# Mutating a minibinder against PYL11

The target is the abscisic acid receptor PYL11 from Arabidopsis thaliana.

Target sequence: METSQKYHTCGSTLVQTIDAPLSLVWSILRRFDNPQAYKQFVKTCNLSSGDGGEGSVREVTVVSGLPAEFSRERLDELDDESHVMMISIIGGDHRLVNYRSKTMAFVAADTEEKTVVVESYVVDVPEGNSEEETTSFADTIVGFNLKSLAKLSERVAHLKL

Starting binder: GKEFSARFFKIAREAFLDVADILDAVRIALENGAPTDEPWARLEALQAKVEEADAENKTGNDFIQTQFQILLLLIQGAMLKIEAA

Computed backbone of the complex, before any changes:
């Protein structure tokens, strides 16, 4: 009775240090209409609502060969002064239910040429999966995307020298 | 159980770390016009590891299966980039 009517929520926080300036890292991170710049599993991204600012909705397609084909995502907050971005997944044929993330970027304490990105998420545990399995999956994907952001940012920073 | 699934999640996590480094090595080699023999060998070794883990995975866990599918797509994509160069 109880188990058929409610989901648990679970979440995690990932931290990525990037050898690139905050302004550069943020310039990539903030583009709600272009996650494919660093997210390697995104095939296409098109805004279905809004202009890319807060309240915008993107329709994301996923690369072929995966069991999911699309994700619908909303930009809940974008604060360019504080470098905070909040996104909700509001639909899709994946099993991530009510996934919501908060991404923050900071100058690393020891230099303006390094950035720390902190991404936290919460997600509901889908039927048939454990909290541990859900967080292991999400942590791996978020971690890979943040590492891809780091490598891209560092490459771009090197080219501007 | 959980210990069985944890083994495959660990394999996937380690493979994701490896593939990220290999993809960067491939990019650097192609940009510099350098030989790709070493990154290619790393891709072959990682592909074999992932394929073996995928074949052994009897958990029925779709998150584990999806991670292995993602890894194979990344490895194959890098191999295609080397072949096209």
């Amino acid at each position: 009775m109880e188990t058929s009517q409610k989901y648990h929520t679970c979440g995690s926080t990932l931290v990525q240090t990037i050898d690139a300036p905050l302004s550069l890292v943020w310039s990539i991170l903030r583009r709600f209409d272009n996650p494919q710049a660093y997210k390697q599993f995104v095939k296409t991204c098109n805004l279905s609502s809004g202009d890319g600012g807060e309240g915008s909705v993107r329709e994301v397609t996923v690369v072929s060969g995966l069991p999911a084909e699309f994700s619908r995502e909303r930009l809940d907050e974008l604060d360019d002064e504080s470098h905070v971005m909040m996104i909700s997944i509001i639909g899709g044929d994946h099993r991530l239910v009510n996934y919501r993330s908060k991404t923050m970027a900071f100058v690393a304490a020891d230099t303006e040429e390094k950035t720390v990105v902190v991404e936290s998420y919460v997600v509901d545990v889908p039927e048939g999966n454990s909290e541990e399995e859900t967080t292991s999956f999400a942590d791996t994907i978020v971690g890979f995307n943040l590492k891809s952001l780091a490598k891209l940012s560092e490459r771009v920073a090197h080219l501007k020298l | 159980g959980k210990e069985f699934s944890a083994r495959f999640f660990k394999i996937a996590r380690e493979a994701f770390l490896d593939v990220a480094d290999i993809l960067d090595a491939v990019r650097i080699a192609l940009e510099n016009g350098a030989p790709t023999d070493e990154p290619w060998a790393r891709l072959e070794a990682l592909q074999a590891k992932v394929e073996e883990a995928d074949a052994e995975n009897k958990t029925g866990n779709d998150f584990i299966q999806t991670q292995f599918q993602i890894l194979l797509l990344l490895i194959q994509g890098a191999m295609l980039k080397i072949e096209a160069a």

All structures and binding effects described here are computed predictions, not measurements.

## 1. F9N and F16V

Two helix 1 phenylalanines become asparagine and valine. Their original contacts are unknown, because the starting binder cannot be placed reliably on the target. The pair is likely a wash. This variant's placement is also uncertain, and the start remains the working design.

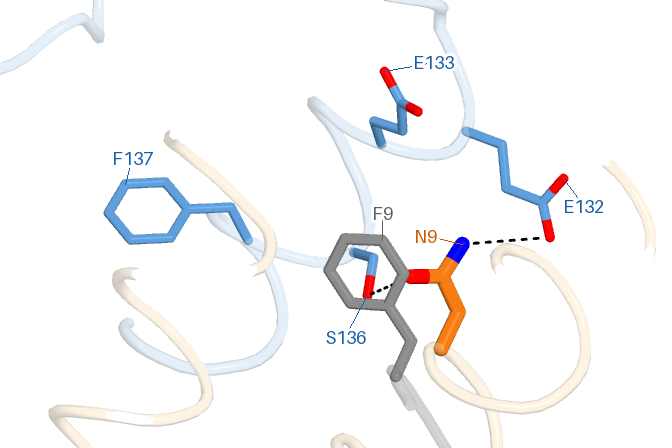
F9N near target E132, E133, S136 and F137, with the old side chain gray, the new one orange and target residues blue. Only one of the repeated predictions is pictured each time, with dashes for its possible hydrogen bonds; the description keeps to bonds found in a majority of the models.

## 2. Q67Y

In helix 3, a glutamine with no established partners becomes a bulkier tyrosine. What Q67Y does, basically, is reduce predicted binding. Neither structure is dependable enough to explain why, and Q67 stays.

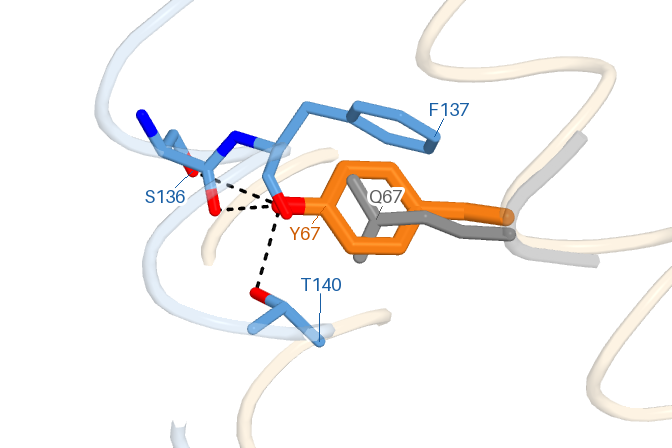
Q67Y near target S136, F137 and T140.

## 3. A6R and I70L

A6R adds a positive charge to helix 1, and I70L moves a side-chain branch in helix 3. Neither old residue has known contacts. Relative to the working design, the pair greatly strengthens the modelled association.

The binder now has a well-defined placement: R6 forms a salt bridge with target E132, and L70 rests against target F41 and L66. Charge pairing, hydrophobic fit or both could be responsible. Both mutations are carried forward.

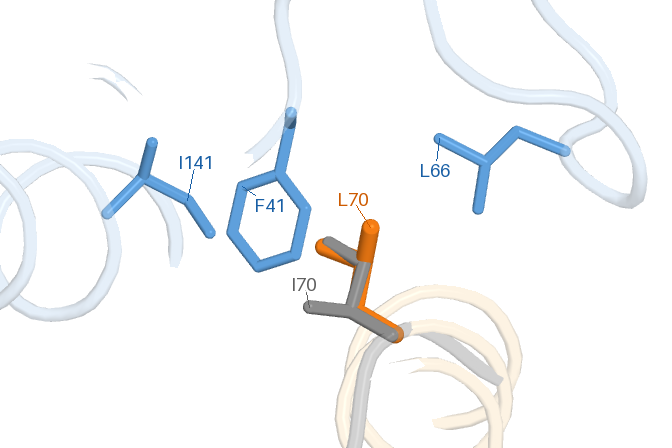
I70L beside target F41, L66 and I141.

## 4. R6K and F63D

R6, paired with target E132, becomes lysine. F63 in helix 3, nestled among target R95, P126, N129, E133, T134 and F137, becomes aspartate. This is likely a major setback, and is discarded.

K6 preserves the salt bridge, whereas D63 only pairs with target R95 and touches F137. Losing the ring's broad packing is the probable cause, though the mutations are not tested separately.

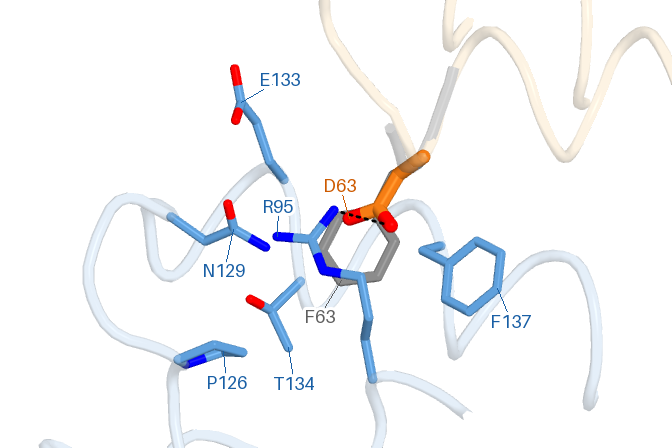
F63D among target R95, P126, N129, E133, T134 and F137.

## 5. D21W and L70W

Tryptophan replaces both D21 in helix 1, which forms salt bridges with target K147 and K151, and L70, which touches target F41 and L66. The predicted effect is a sharp drop in binding, and neither is kept. The binder's placement becomes unreliable, perhaps through lost charge pairing, crowding at position 70, or both.

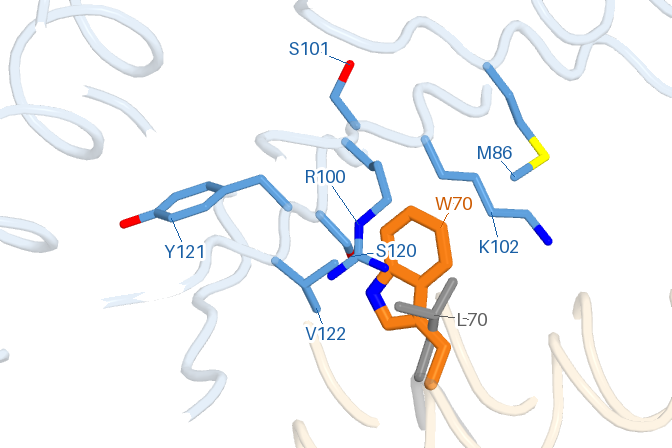
L70W, with the earlier binder overlaid on the variant's pose, near target M86, R100, K102 and Y121.

## 6. L74W

L74 in helix 3, which sits against target Q40, F41 and F144, becomes tryptophan. The modelled association is far weaker than the working design's, so leucine stays. No trustworthy placement remains, suggesting that this patch cannot accommodate the large ring.

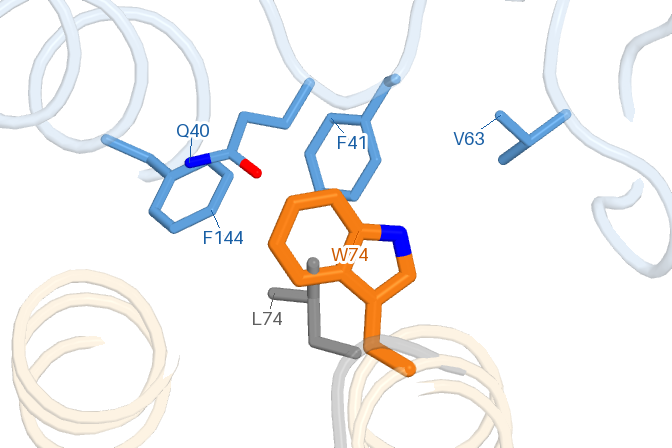
L74W near target Q40, F41, V63 and F144.

## 7. D21Q and L74I

D21Q neutralizes the partner of target K147 and K151, while L74I reshapes the side chain facing target Q40, F41 and F144. The pair is likely a severe setback, and is dropped.

Again the binder cannot be placed reliably. Glutamine cannot form salt bridges, and isoleucine branches closer to the backbone than leucine, so either modest-looking change could matter.

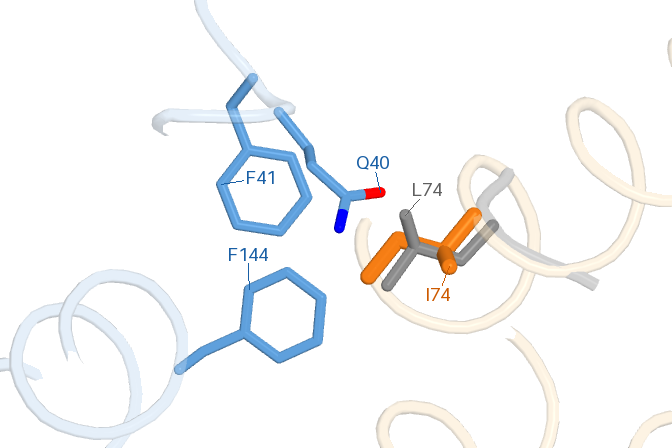
L74I near target Q40, F41 and F144.

## 8. S5K and L73V

S5 in helix 1, which grazes target E133, becomes lysine. L73 in helix 3, which touches target L66, shrinks to valine. Together they boost predicted binding and join the working design.

K5 forms a salt bridge with target E133, and V73 meets target G65 as well as L66. The added charge pair and a closer fit against the loop are both plausible contributors.

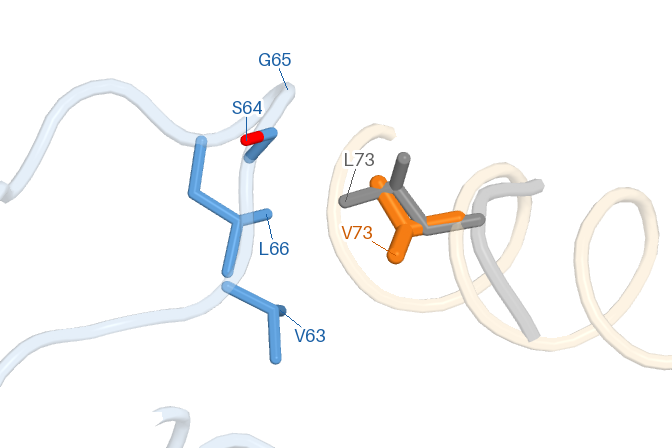
L73V beside target V63, S64, G65 and L66.

## 9. F9K

F9 in helix 1, lying across target E133 and S136, becomes lysine. Relative to the working design, this greatly weakens the predicted association, so F9 stays.

K9 only brushes target E132 and S136, and binder R6 loses its salt bridge to E132. Nearby acidic residues do not guarantee that a positive charge helps: the ring's packing seems more valuable here.

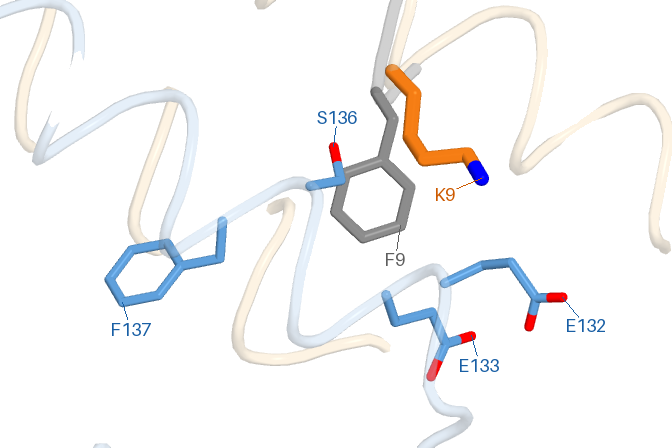
F9K near target E132, E133, S136 and F137.

## 10. D24N

D24 in helix 1, which lies against target K151 and forms a salt bridge with it, becomes neutral asparagine. D24N is likely an improvement, and is adopted.

N24 still touches target K151, without the bridge. Meanwhile, binder L17 gains a backbone hydrogen bond with target K147, and target R155 gains packing from binder I28 and a hydrogen bond from N32. Better seating along the helix may outweigh the lost charge pair.

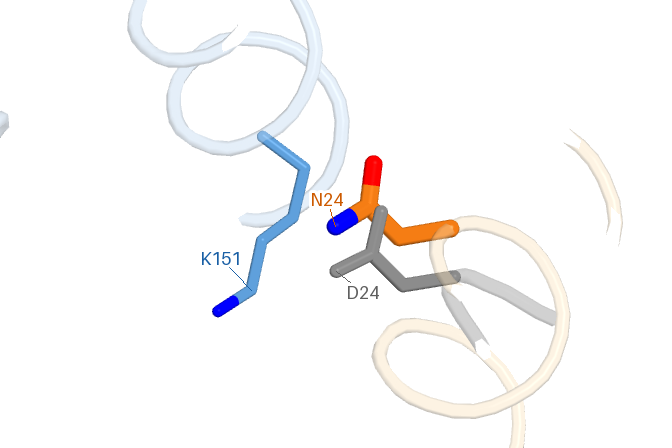
D24N beside target K151.

## 11. L80D and E83L

Near the end of helix 3, L80 gains a charge and E83 loses one. Neither has a lasting target contact. The pair is expected to reduce binding, and is set aside.

The new residues also lack steady contacts, but binder F16 loses target F41 and binder V19 loses target F144, amid other shifts. The effect seems indirect, perhaps arising from altered packing within the binder.

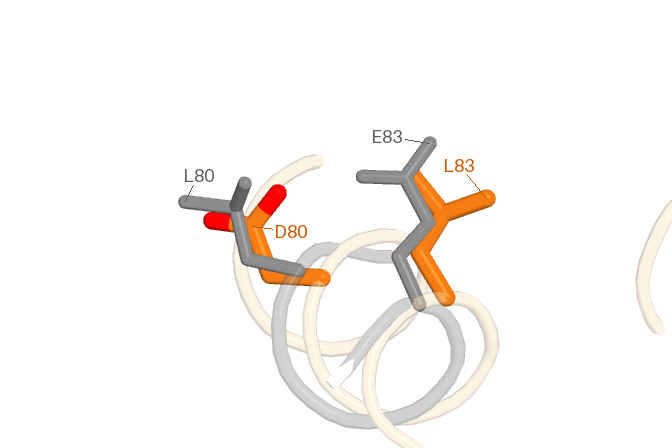
L80D and E83L, with no target residue close enough to draw.

## 12. F63S and T66L

F63, in the pocket that includes target R95, P126 and F137, becomes serine. Its helix 3 neighbour T66, also touching F137, becomes leucine. The computed association weakens drastically, so the working design stands.

No dependable placement emerges. An emptied pocket would fit the earlier variant containing F63D, although L66 in the binder could contribute too.

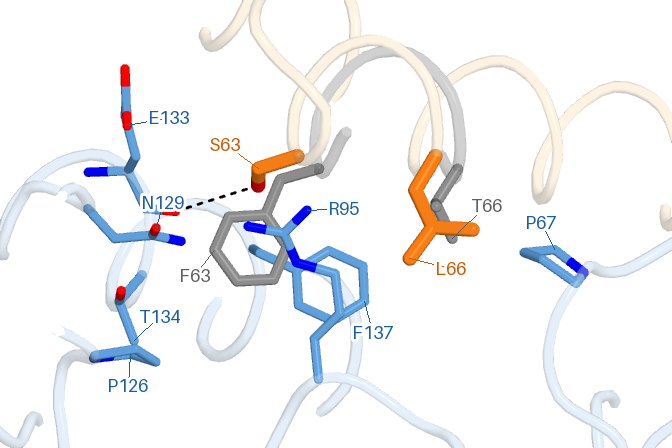
F63S and T66L near target P67, R95, P126 and F137.

## 13. R27D

This mutation reverses the charge of a helix 1 residue touching target L152. It is likely a wash, and R27 is retained.

D27 forms a salt bridge with target R155, whose hydrogen bond switches from binder N32 to N24. Some packing by binder R6 and F63 disappears, so gains and losses may cancel.

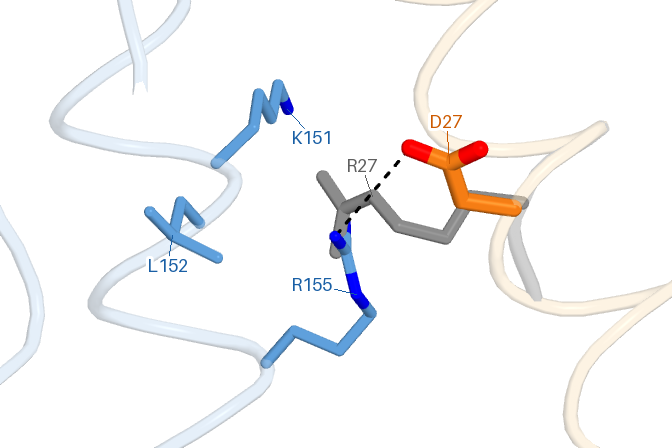
R27D near target K151, L152 and R155.

## 14. F63Y and Q69N

F63Y adds a hydroxyl to the ring in the pocket by target F137. Q69N shortens a helix 3 residue that skims target G65 and L66. The pair basically leaves predicted binding as it was, and is not adopted.

Y63 keeps the ring's contacts and adds a hydrogen bond to target T134, while N69 rests on target G65. Binder D62 loses its salt bridge to target R95, and Q67 its hydrogen bond to target T140, possibly offsetting any gain.

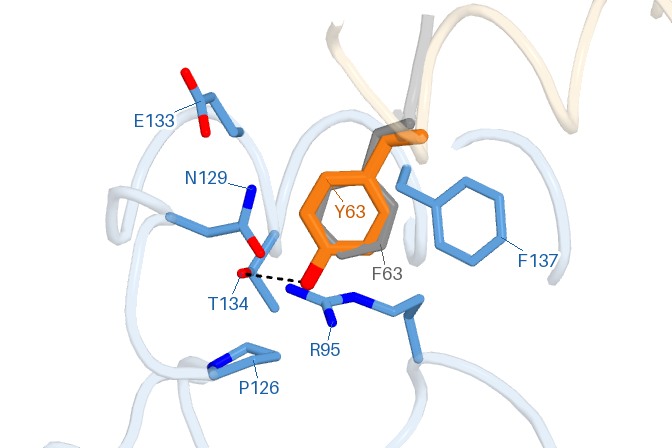
F63Y among target R95, P126, N129, E133, T134 and F137.

## 15. V19L and D62A

V19 in helix 1, touching target F144, grows to leucine. D62 in helix 3, which has a salt bridge to target R95 and a hydrogen bond to N129, becomes alanine. The modelled association strengthens slightly, and both mutations are kept.

L19 still meets target F144, while A62 scarcely reaches target R95. The contacts alone do not explain the gain, although both new residues generally favor helices more than their predecessors do.

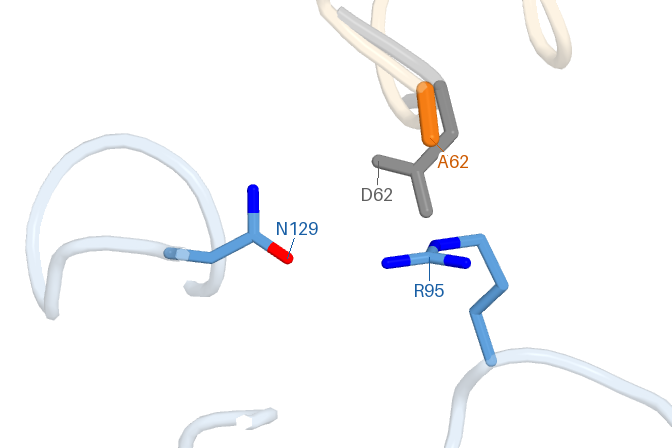
D62A near target R95 and N129.

## 16. N24S and F63Y

N24, against target K151, becomes serine, and F63, in its pocket by target F137, becomes tyrosine. The pair likely makes little difference, and neither is carried forward.

S24 still touches target K151, and Y63 again keeps the packing and hydrogen-bonds to target T134. Both tyrosine variants suggest that the ring matters more than the added hydroxyl.

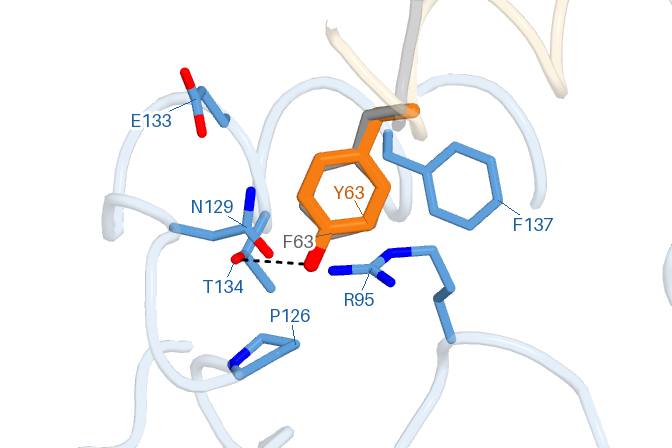
F63Y surrounded by target R95, P126, N129, E133, T134 and F137.

## What PYL11 wants from a binder

The best design is variant 15, carrying S5K, A6R, V19L, D24N, D62A, I70L and L73V. It is predicted to bind far better than the start, with a confidently modelled interface.

Final binder: GKEFKRRFFKIAREAFLDLADILNAVRIALENGAPTDEPWARLEALQAKVEEADAENKTGNAFIQTQFQLLLVLIQGAMLKIEAA

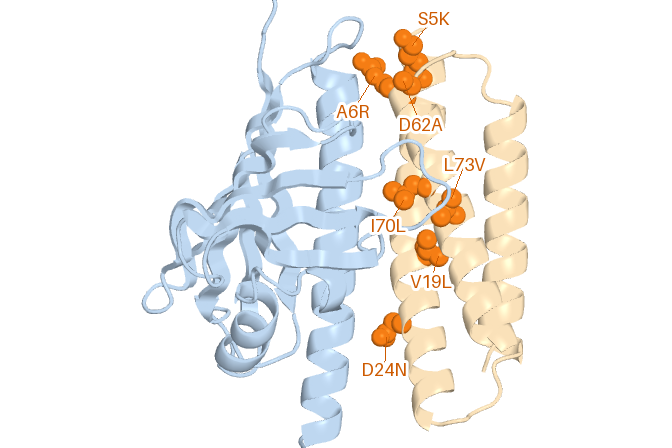
The final complex, with the target pale blue, the binder pale orange and side chains that differ from the start as orange spheres.

The predictions favor a closely fitted hydrophobic centre. Binder F16, L19, L70, V73 and L74 together cover target F41, L66 and F144. Position 63 suits an aromatic ring, either phenylalanine or tyrosine, and position 9 prefers phenylalanine to lysine.

Around that centre, the favored design has complementary charges: binder K5 and R6 face target E133 and E132, binder D21 faces target K147 and K151, and binder E31 faces target R155. None of these pairs is tested alone, and salt bridges are not automatically gains. Neutral asparagine outperforms aspartate at position 24, and a new bridge from position 27 brings no net benefit.

The predictions argue against tryptophan at 74 and lysine at 9. Less directly, because the mutations come in pairs, they also discourage small polar residues at 63, removing the charge at 21, tryptophan at 70, isoleucine at 70 or 74, and combining L80D with E83L away from the interface.